The starting design is an 80-residue helical minibinder that sits against a valyl-tRNA synthetase sequence from Pedobacter, mostly along a greasy helix near the target's N-terminus. None of the binders here has been made or tested, so every structure and binding effect is a prediction.

Target: MKNIFLFGILFLLANFSFGQKLDKKQWINFYKEYATYRCLCEVTDNKVEQYLSTKKDVSFSVHSEFLGTYIEKADSIGRDFAKNMRPIQVDKENDLFGMNTNFKNCLLFYKSKSLDSIAKKSYQGFSKGR

Starting design: SLAAEVMSLAKEAADLAKELGFSEQDIADFTEKALDKFMAENPEVGKLIDDGFSSIEEYQRAQIMFLKYLIEALKEKLAQ

Predicted structure:
């Protein structure tokens, strides 16, 4: 993990020295990825986050370097979406009673028009704050 | 926020490296050496860096701690 931590630091330094930045499409995708990741963390009681840390999976380690302060908004959007999910609405006698599709709902959230619109609006704020 | 602090410290470190006239390779070499020393001097954080972080907050706090250390090392180098 040291080399990955080191590369993360060097990317940050290069951002201010050599102007490395995500384009609009890449930035929006990073935002949506992070919101979806945090949705998955919430619906699994943080087990997804724990799993990635334990396995040294760094899929989402660099998102804060590129999104800046908007990482917090993306986090909030994903967690809030997860907190509003409900179980499958069926009678107690149904075999599906008490079941849910929360994990899949987070995956569908990534593709949703609502998240795409939120990410685009966030990018407008990000690009103007330069 | 933690993200805002990381970005502010990274900018300060980059500005100091520019003042020193560091090439990209100089920045990489200096930063790697500083990280090795930082991890040796801070074994609890050093273990997290080697083994992995439990959360983005832990990762960002480690970045902040290291960036502060790096800034002081760059300031010390500049004073020479």
């Amino acid at each position: 993990m040291k080399n990955i931590f080191l590369f993360g630091i060097l990317f940050l330094l290069a951002n201010f020295s050599f102007g490395q930045k995500l384009d609009k499409k890449q930035w929006i995708n990073f935002y949506k990825e992070y919101a979806t990741y945090r949705c998955l963390c919430e619906v699994t009681d943080n087990k997804v986050e724990q799993y990635l840390s334990t396995k040294k999976d760094v899929s989402f380690s660099v998102h804060s370097e590129f999104l800046g302060t908007y990482i917090e908004k993306a986090d909030s959007i994903g967690r809030d979406f997860a907190k509003n999910m409900r179980p499958i609405q069926v009678d107690k006698e149904n075999d599906l009673f008490g079941m849910n599709t929360n994990f899949k709902n987070c995956l569908l959230f990534y593709k949703s028009k609502s998240l795409d619109s939120i990410a685009k609006k966030s990018y407008q704020g990000f690009s103007k704050g330069r | 926020s933690l993200a805002a602090e990381v970005m502010s410290l990274a900018k300060e470190a980059a500005d100091l490296a520019k003042e020193l006239g560091f090439s990209e390779q100089d920045i990489a070499d200096f930063t790697e050496k500083a990280l090795d020393k930082f991890m040796a001097e801070n074994p609890e954080v050093g273990k997290l860096i080697d083994d992995g972080f439990s959360s983005i907050e832990e990762y960002q706090r480690a970045q902040i701690m290291f960036l502060k250390y790096l800034i002081e090392a760059l300031k010390e180098k500049l004073a020479q």

The binder's first helix covers target L12, L13 and F16, its second lies along K2, L6 and L10, and its third and fourth close around F5 and I9. Binder D36 forms a salt bridge with target K2, while Y59 and Q63 hydrogen-bond to target E65. Each candidate makes its swaps on the template, the best design so far.

We begin with D50→A and S55→E. Binder D50 only brushes target M1, K2 and K56, and S55 grazes target E49. The candidate is predicted to bind about as well as the template, which stays. A50 gains a backbone hydrogen bond to target M1 and binder E32 a salt bridge to target K2, but neither brings a clear advantage.

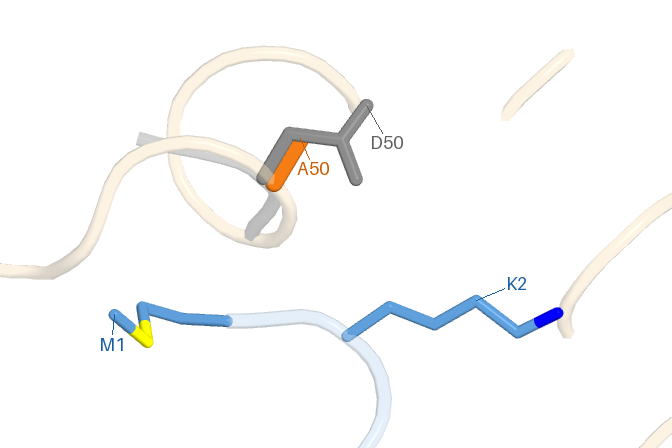
D50→A near target M1 and K2, with the old binder overlaid on the new pose (old side chain gray, new orange, target blue). Throughout, dashed lines are the polar contacts of just the one model drawn; some don't hold up in repeat predictions, and the text doesn't count them.

A62→I enlarges a fourth-helix residue that rests on target F5. The predicted call is no real change. Isoleucine meets the same ring, so there seems to be room for extra bulk but little reward for it.

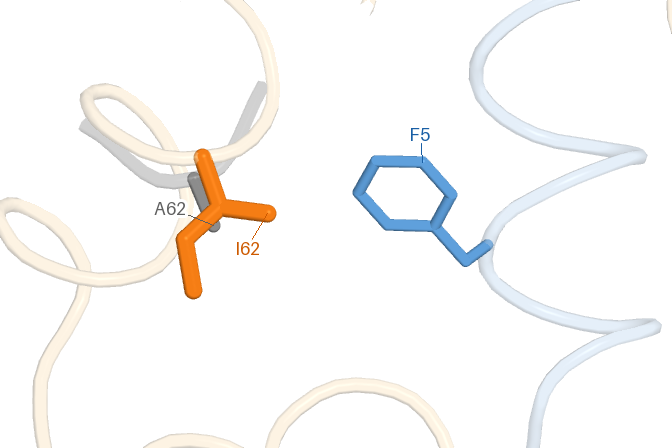
A62→I beside target F5.

Next come A3→S and A28→K. Binder A3 skims target G68, T69 and I71, while A28 packs against target L10. Computed affinity is essentially flat, and neither swap is kept. S3 has no steady contact, and K28 still meets L10, probably through the hydrocarbon part of its side chain.

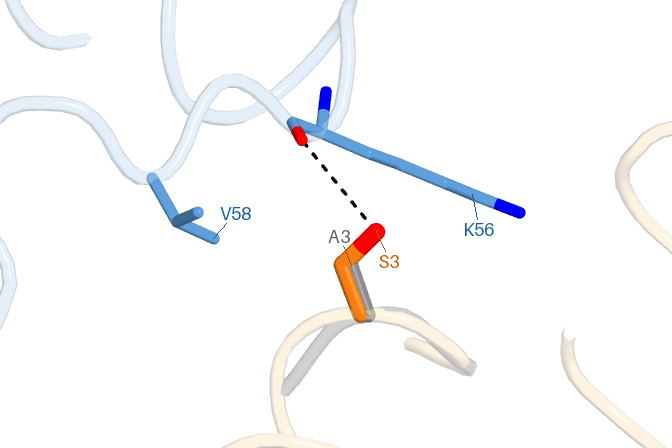
A3→S with target K56 and V58, the old binder overlaid on the new pose.

I49→V is paired with S54→K. Binder I49, in the third helix, packs against target K2 and F5 and shares a backbone hydrogen bond with K2; loop residue S54 lies at the fringe of target E49 and S53. In the model, the pair leaves complex formation about where it was, so the template stands. Valine preserves isoleucine's contacts, and K54 remains peripheral.

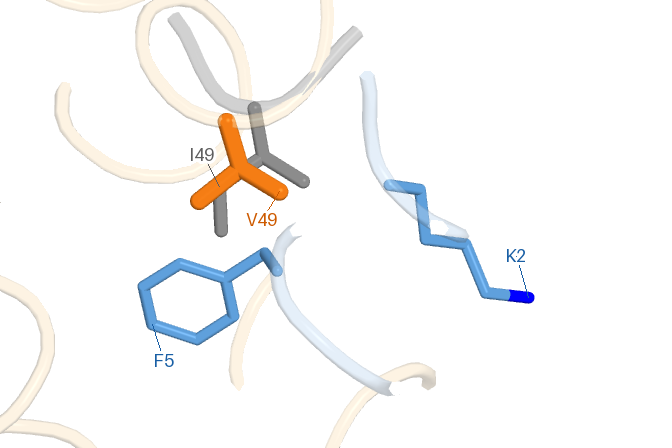
I49→V beside target K2 and F5.

E32→Q and I49→Q change the binder residue lying on target L6 and the one against target K2 and F5. Predicted binding is impaired, and no reliable pose emerges. A polar amide may suit F5 poorly, or the lost charge near K2 may matter, but the pair cannot separate these explanations.

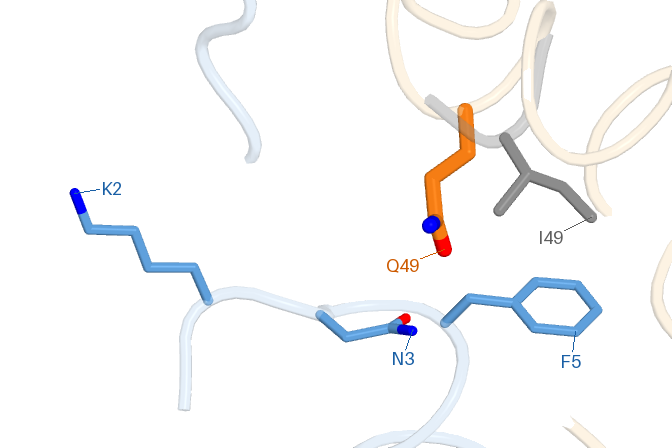
I49→Q with target K2, N3 and F5.

F66→G removes the fourth-helix ring that lies against target F5 and I9. Modelled binding goes down, and the complex cannot be placed with confidence. Glycine likely leaves a hole in the hydrophobic interface, and its flexibility may also loosen the helix.

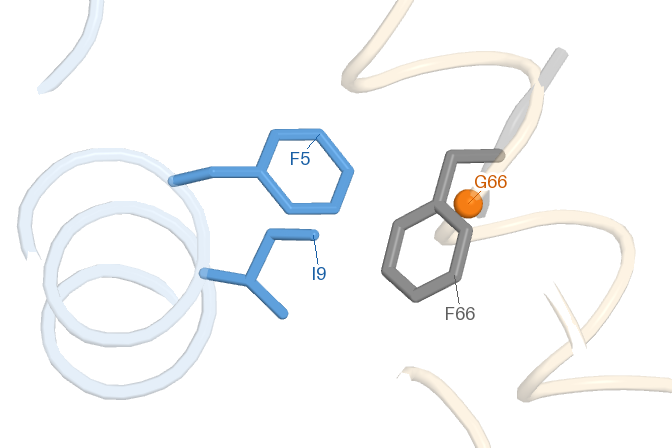
F66→G with target F5 and I9.

V6→Y and A13→Q enlarge first-helix residues that just reach target L12 and L13, respectively. This candidate is predicted to bind worse than the template, with no dependable pose. Either larger side chain could crowd the helix or bring a polar group into greasy surroundings.

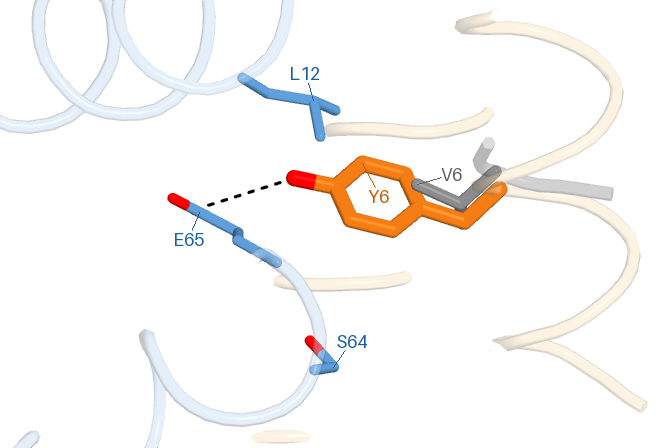
V6→Y with target L12, S64 and E65.

S54→K returns, now with Y59→R. Binder S54 has only glancing contacts, whereas Y59 packs against target F5 and S61 and hydrogen-bonds to E65. The prediction is enhanced binding, and this becomes the template. R59 forms a salt bridge with target E65 and a hydrogen bond to the backbone of S61. Binder D50 also gains a backbone bond to target M1, and I56 reaches target S64. With K54 still at the margin, arginine's charge pairing is the likelier explanation, though both changed together.

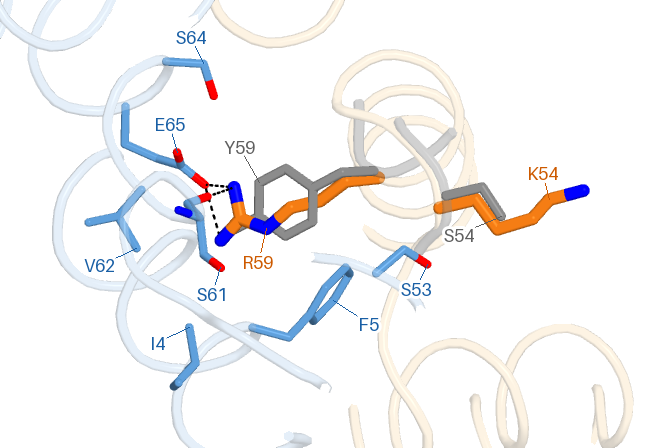
Y59→R and S54→K with target F5, S53, S61 and E65 among the surrounding residues.

E32→Q and I49→V revisit the binder's contacts with target L6 and with target K2 and F5. Computed affinity falls, so both are dropped. Their own contacts persist, but binder D50 loses its bond to target M1, and I56 leaves target S64 and I71. Since valine was tolerated earlier, suspicion falls on E32→Q, which removes a negative charge near target K2.

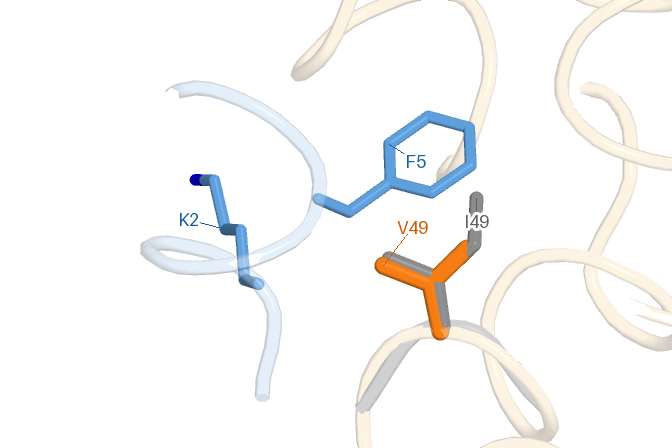
I49→V beside target K2 and F5, the old binder overlaid on the new pose.

K54→H changes a loop residue that only skirts target E49 and S53. The model strongly disfavors this complex and finds no convincing pose. Such faint contacts do not explain so large an effect, although lysine's charge near the acidic E49 could play a part.

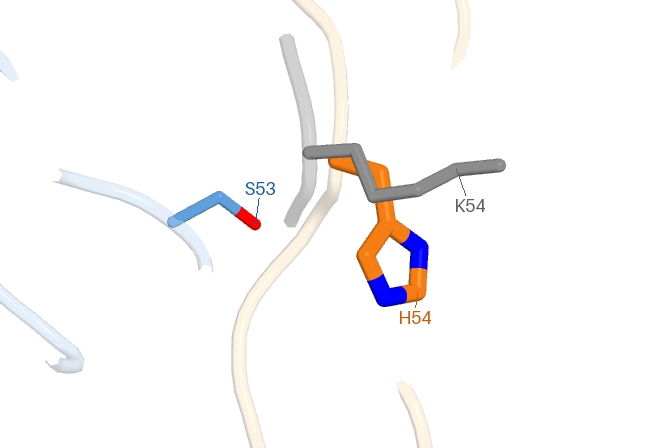
K54→H near target S53, the variant overlaid on the earlier design's pose.

A3→Q comes with F53→T. In this template, binder A3 nestles against target T69 and E72, and loop residue F53 leans on target F5. Predicted binding is badly impaired, and the pose is uncertain. Threonine may cover F5 less well than an aromatic ring, or glutamine may be too long for alanine's place.

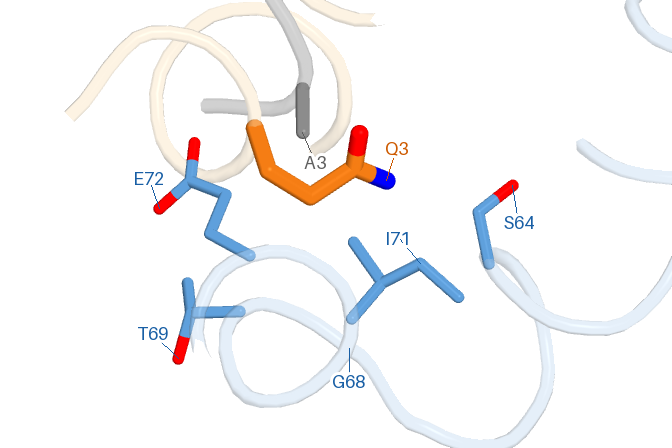
A3→Q with target G68, T69, I71 and E72.

I56→F and L70→M both alter the fourth helix, where I56 fits against target Y34, S64 and I71, and L70 hardly reaches target L13. Modelled binding drops sharply, with no trustworthy pose. Both swaps remain hydrophobic, so shape is a plausible cause, perhaps a rigid ring failing to fit where isoleucine did. The methionine cannot be ruled out.

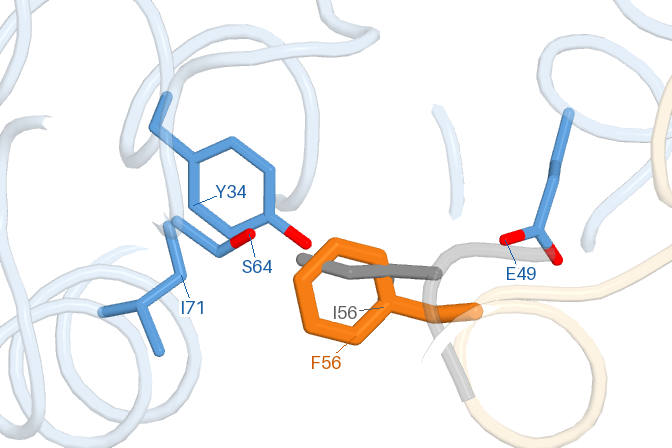
I56→F with target Y34, S64 and I71, the variant overlaid on the earlier design's pose.

Q63→V replaces a glutamine that packs against target F5 and I9 and hydrogen-bonds to E65. The candidate is predicted to bind far better and becomes the template. Valine keeps the packing and gives up the hydrogen bond. Binder R59 now also touches target F5 and E32 forms a salt bridge with target K2, while I56 slips off target I71. A compact hydrophobe probably suits this greasy patch better than an amide, which is costly to strip of water, especially with R59 available to partner E65.

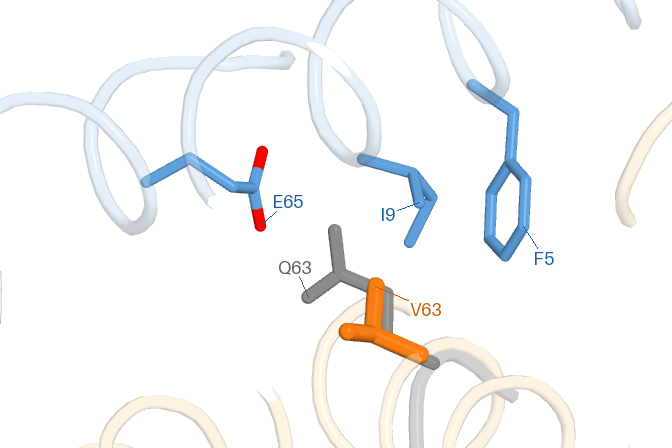
Q63→V with target F5, I9 and E65.

A3→R and K54→N change the alanine against target T69 and the lysine at the edge of target E49 and S53. The predicted call is much weaker binding. R3 only grazes target E65 and G68, and N54 has no steady partner. Binder S1 loses its hydrogen bond to target E72, M7 leaves target G68, and I27 leaves target L13. Arginine may push the first helix away, but replacing K54 was already costly alone.

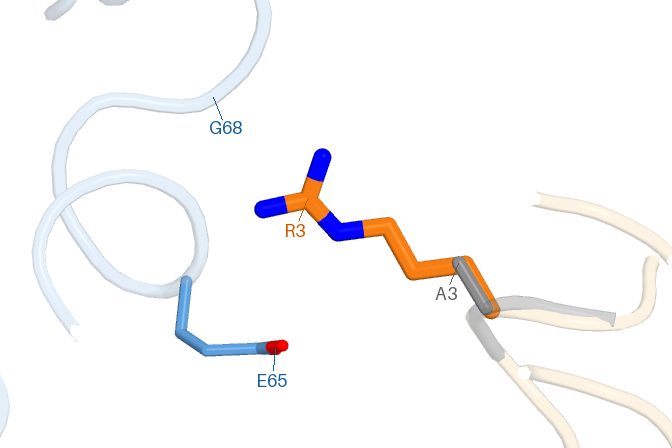
A3→R with target E65 and G68, the old binder overlaid on the new pose.

A17→M is combined with I49→V. Binder A17, in the first helix, has no steady target contact; I49 packs against target K2 and F5 and here shares a backbone bond with M1. Computed affinity rises, and both swaps enter the template. M17 reaches target L13, as does binder T31. V49 keeps its packing, though the backbone bonds from binder positions 49 and 50 to target M1 disappear. Methionine's flexible reach to the leucine is the likelier benefit, but it was never tried alone.

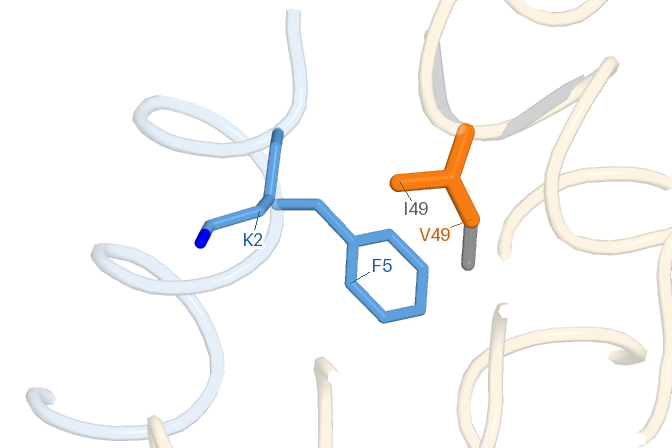
I49→V against target K2 and F5.

K11→R changes a binder side chain lying across target F16. Complex formation looks essentially unaffected in the model, and lysine stays. Arginine covers the same ring, suggesting that either long, positive side chain will serve.

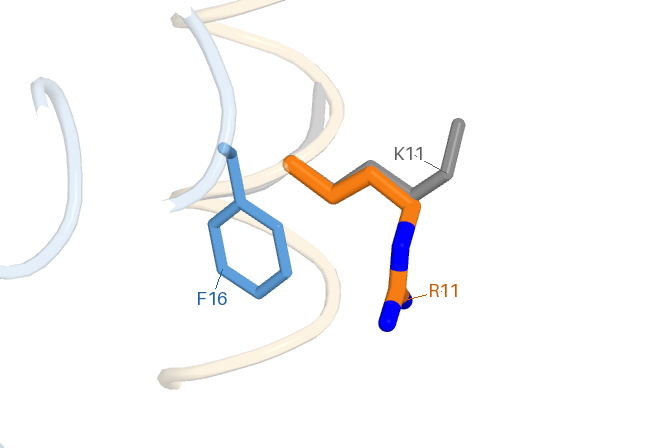
K11→R beside target F16.

R59→Y restores tyrosine where arginine forms a salt bridge with target E65, packs against S61 and hydrogen-bonds to its backbone. This is predicted to impair binding severely, so arginine stays. Y59 packs on target F5 without those polar links. The first helix's contacts change too: binder S1, A3 and M7 lose target E72, T69 and G68, respectively, while M7 gains E65. This lone reversal supports the idea that arginine anchors this side of the interface.

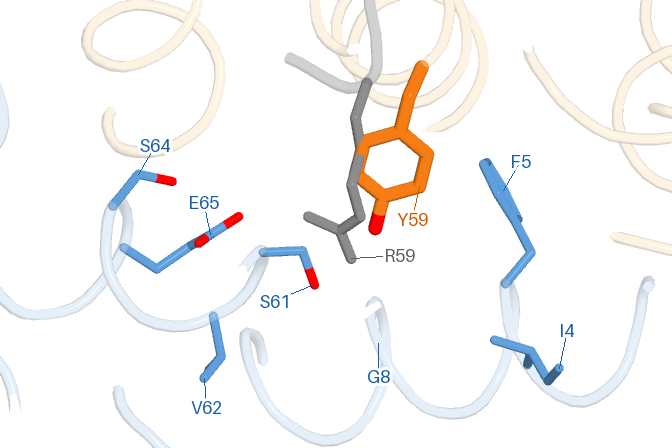
R59→Y with target F5, S61, S64 and E65 among the surrounding residues.

The best design overall carries A17→M, I49→V, S54→K, Y59→R and Q63→V. It has a confidently modelled interface and is predicted to bind far better than the start.

Final design: SLAAEVMSLAKEAADLMKELGFSEQDIADFTEKALDKFMAENPEVGKLVDDGFKSIEERQRAVIMFLKYLIEALKEKLAQ

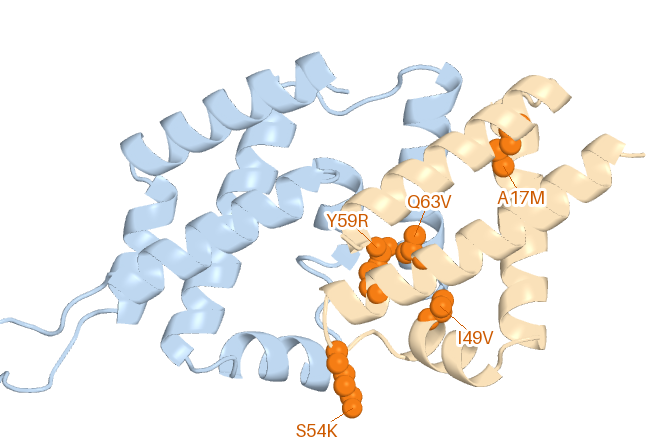
The final complex, with the target pale blue, the binder pale orange and side chains that differ from the start as orange spheres.

The predictions favor a binder that wraps the target's N-terminal helix in hydrophobic side chains. Around target F5 and I9, that means a large ring at binder position 66 and a compact hydrophobe at 63, supported by L35, F53 and valine or isoleucine at 49. Farther along, methionine at 17 appears useful against target L13, and lysine or arginine at 11 can cover target F16. At the edges, the models favor complementary charges: arginine at 59 for target E65, and probably the acidic pair at 32 and 36 for target K2.

They also favor keeping lysine at 54, for unclear reasons, and argue against glycine at 66 or a return to tyrosine at 59. Larger residues at 3, 6, 13 and 56, and polar ones at 49 and 53, are best treated with caution, though the evidence against them comes only from paired swaps.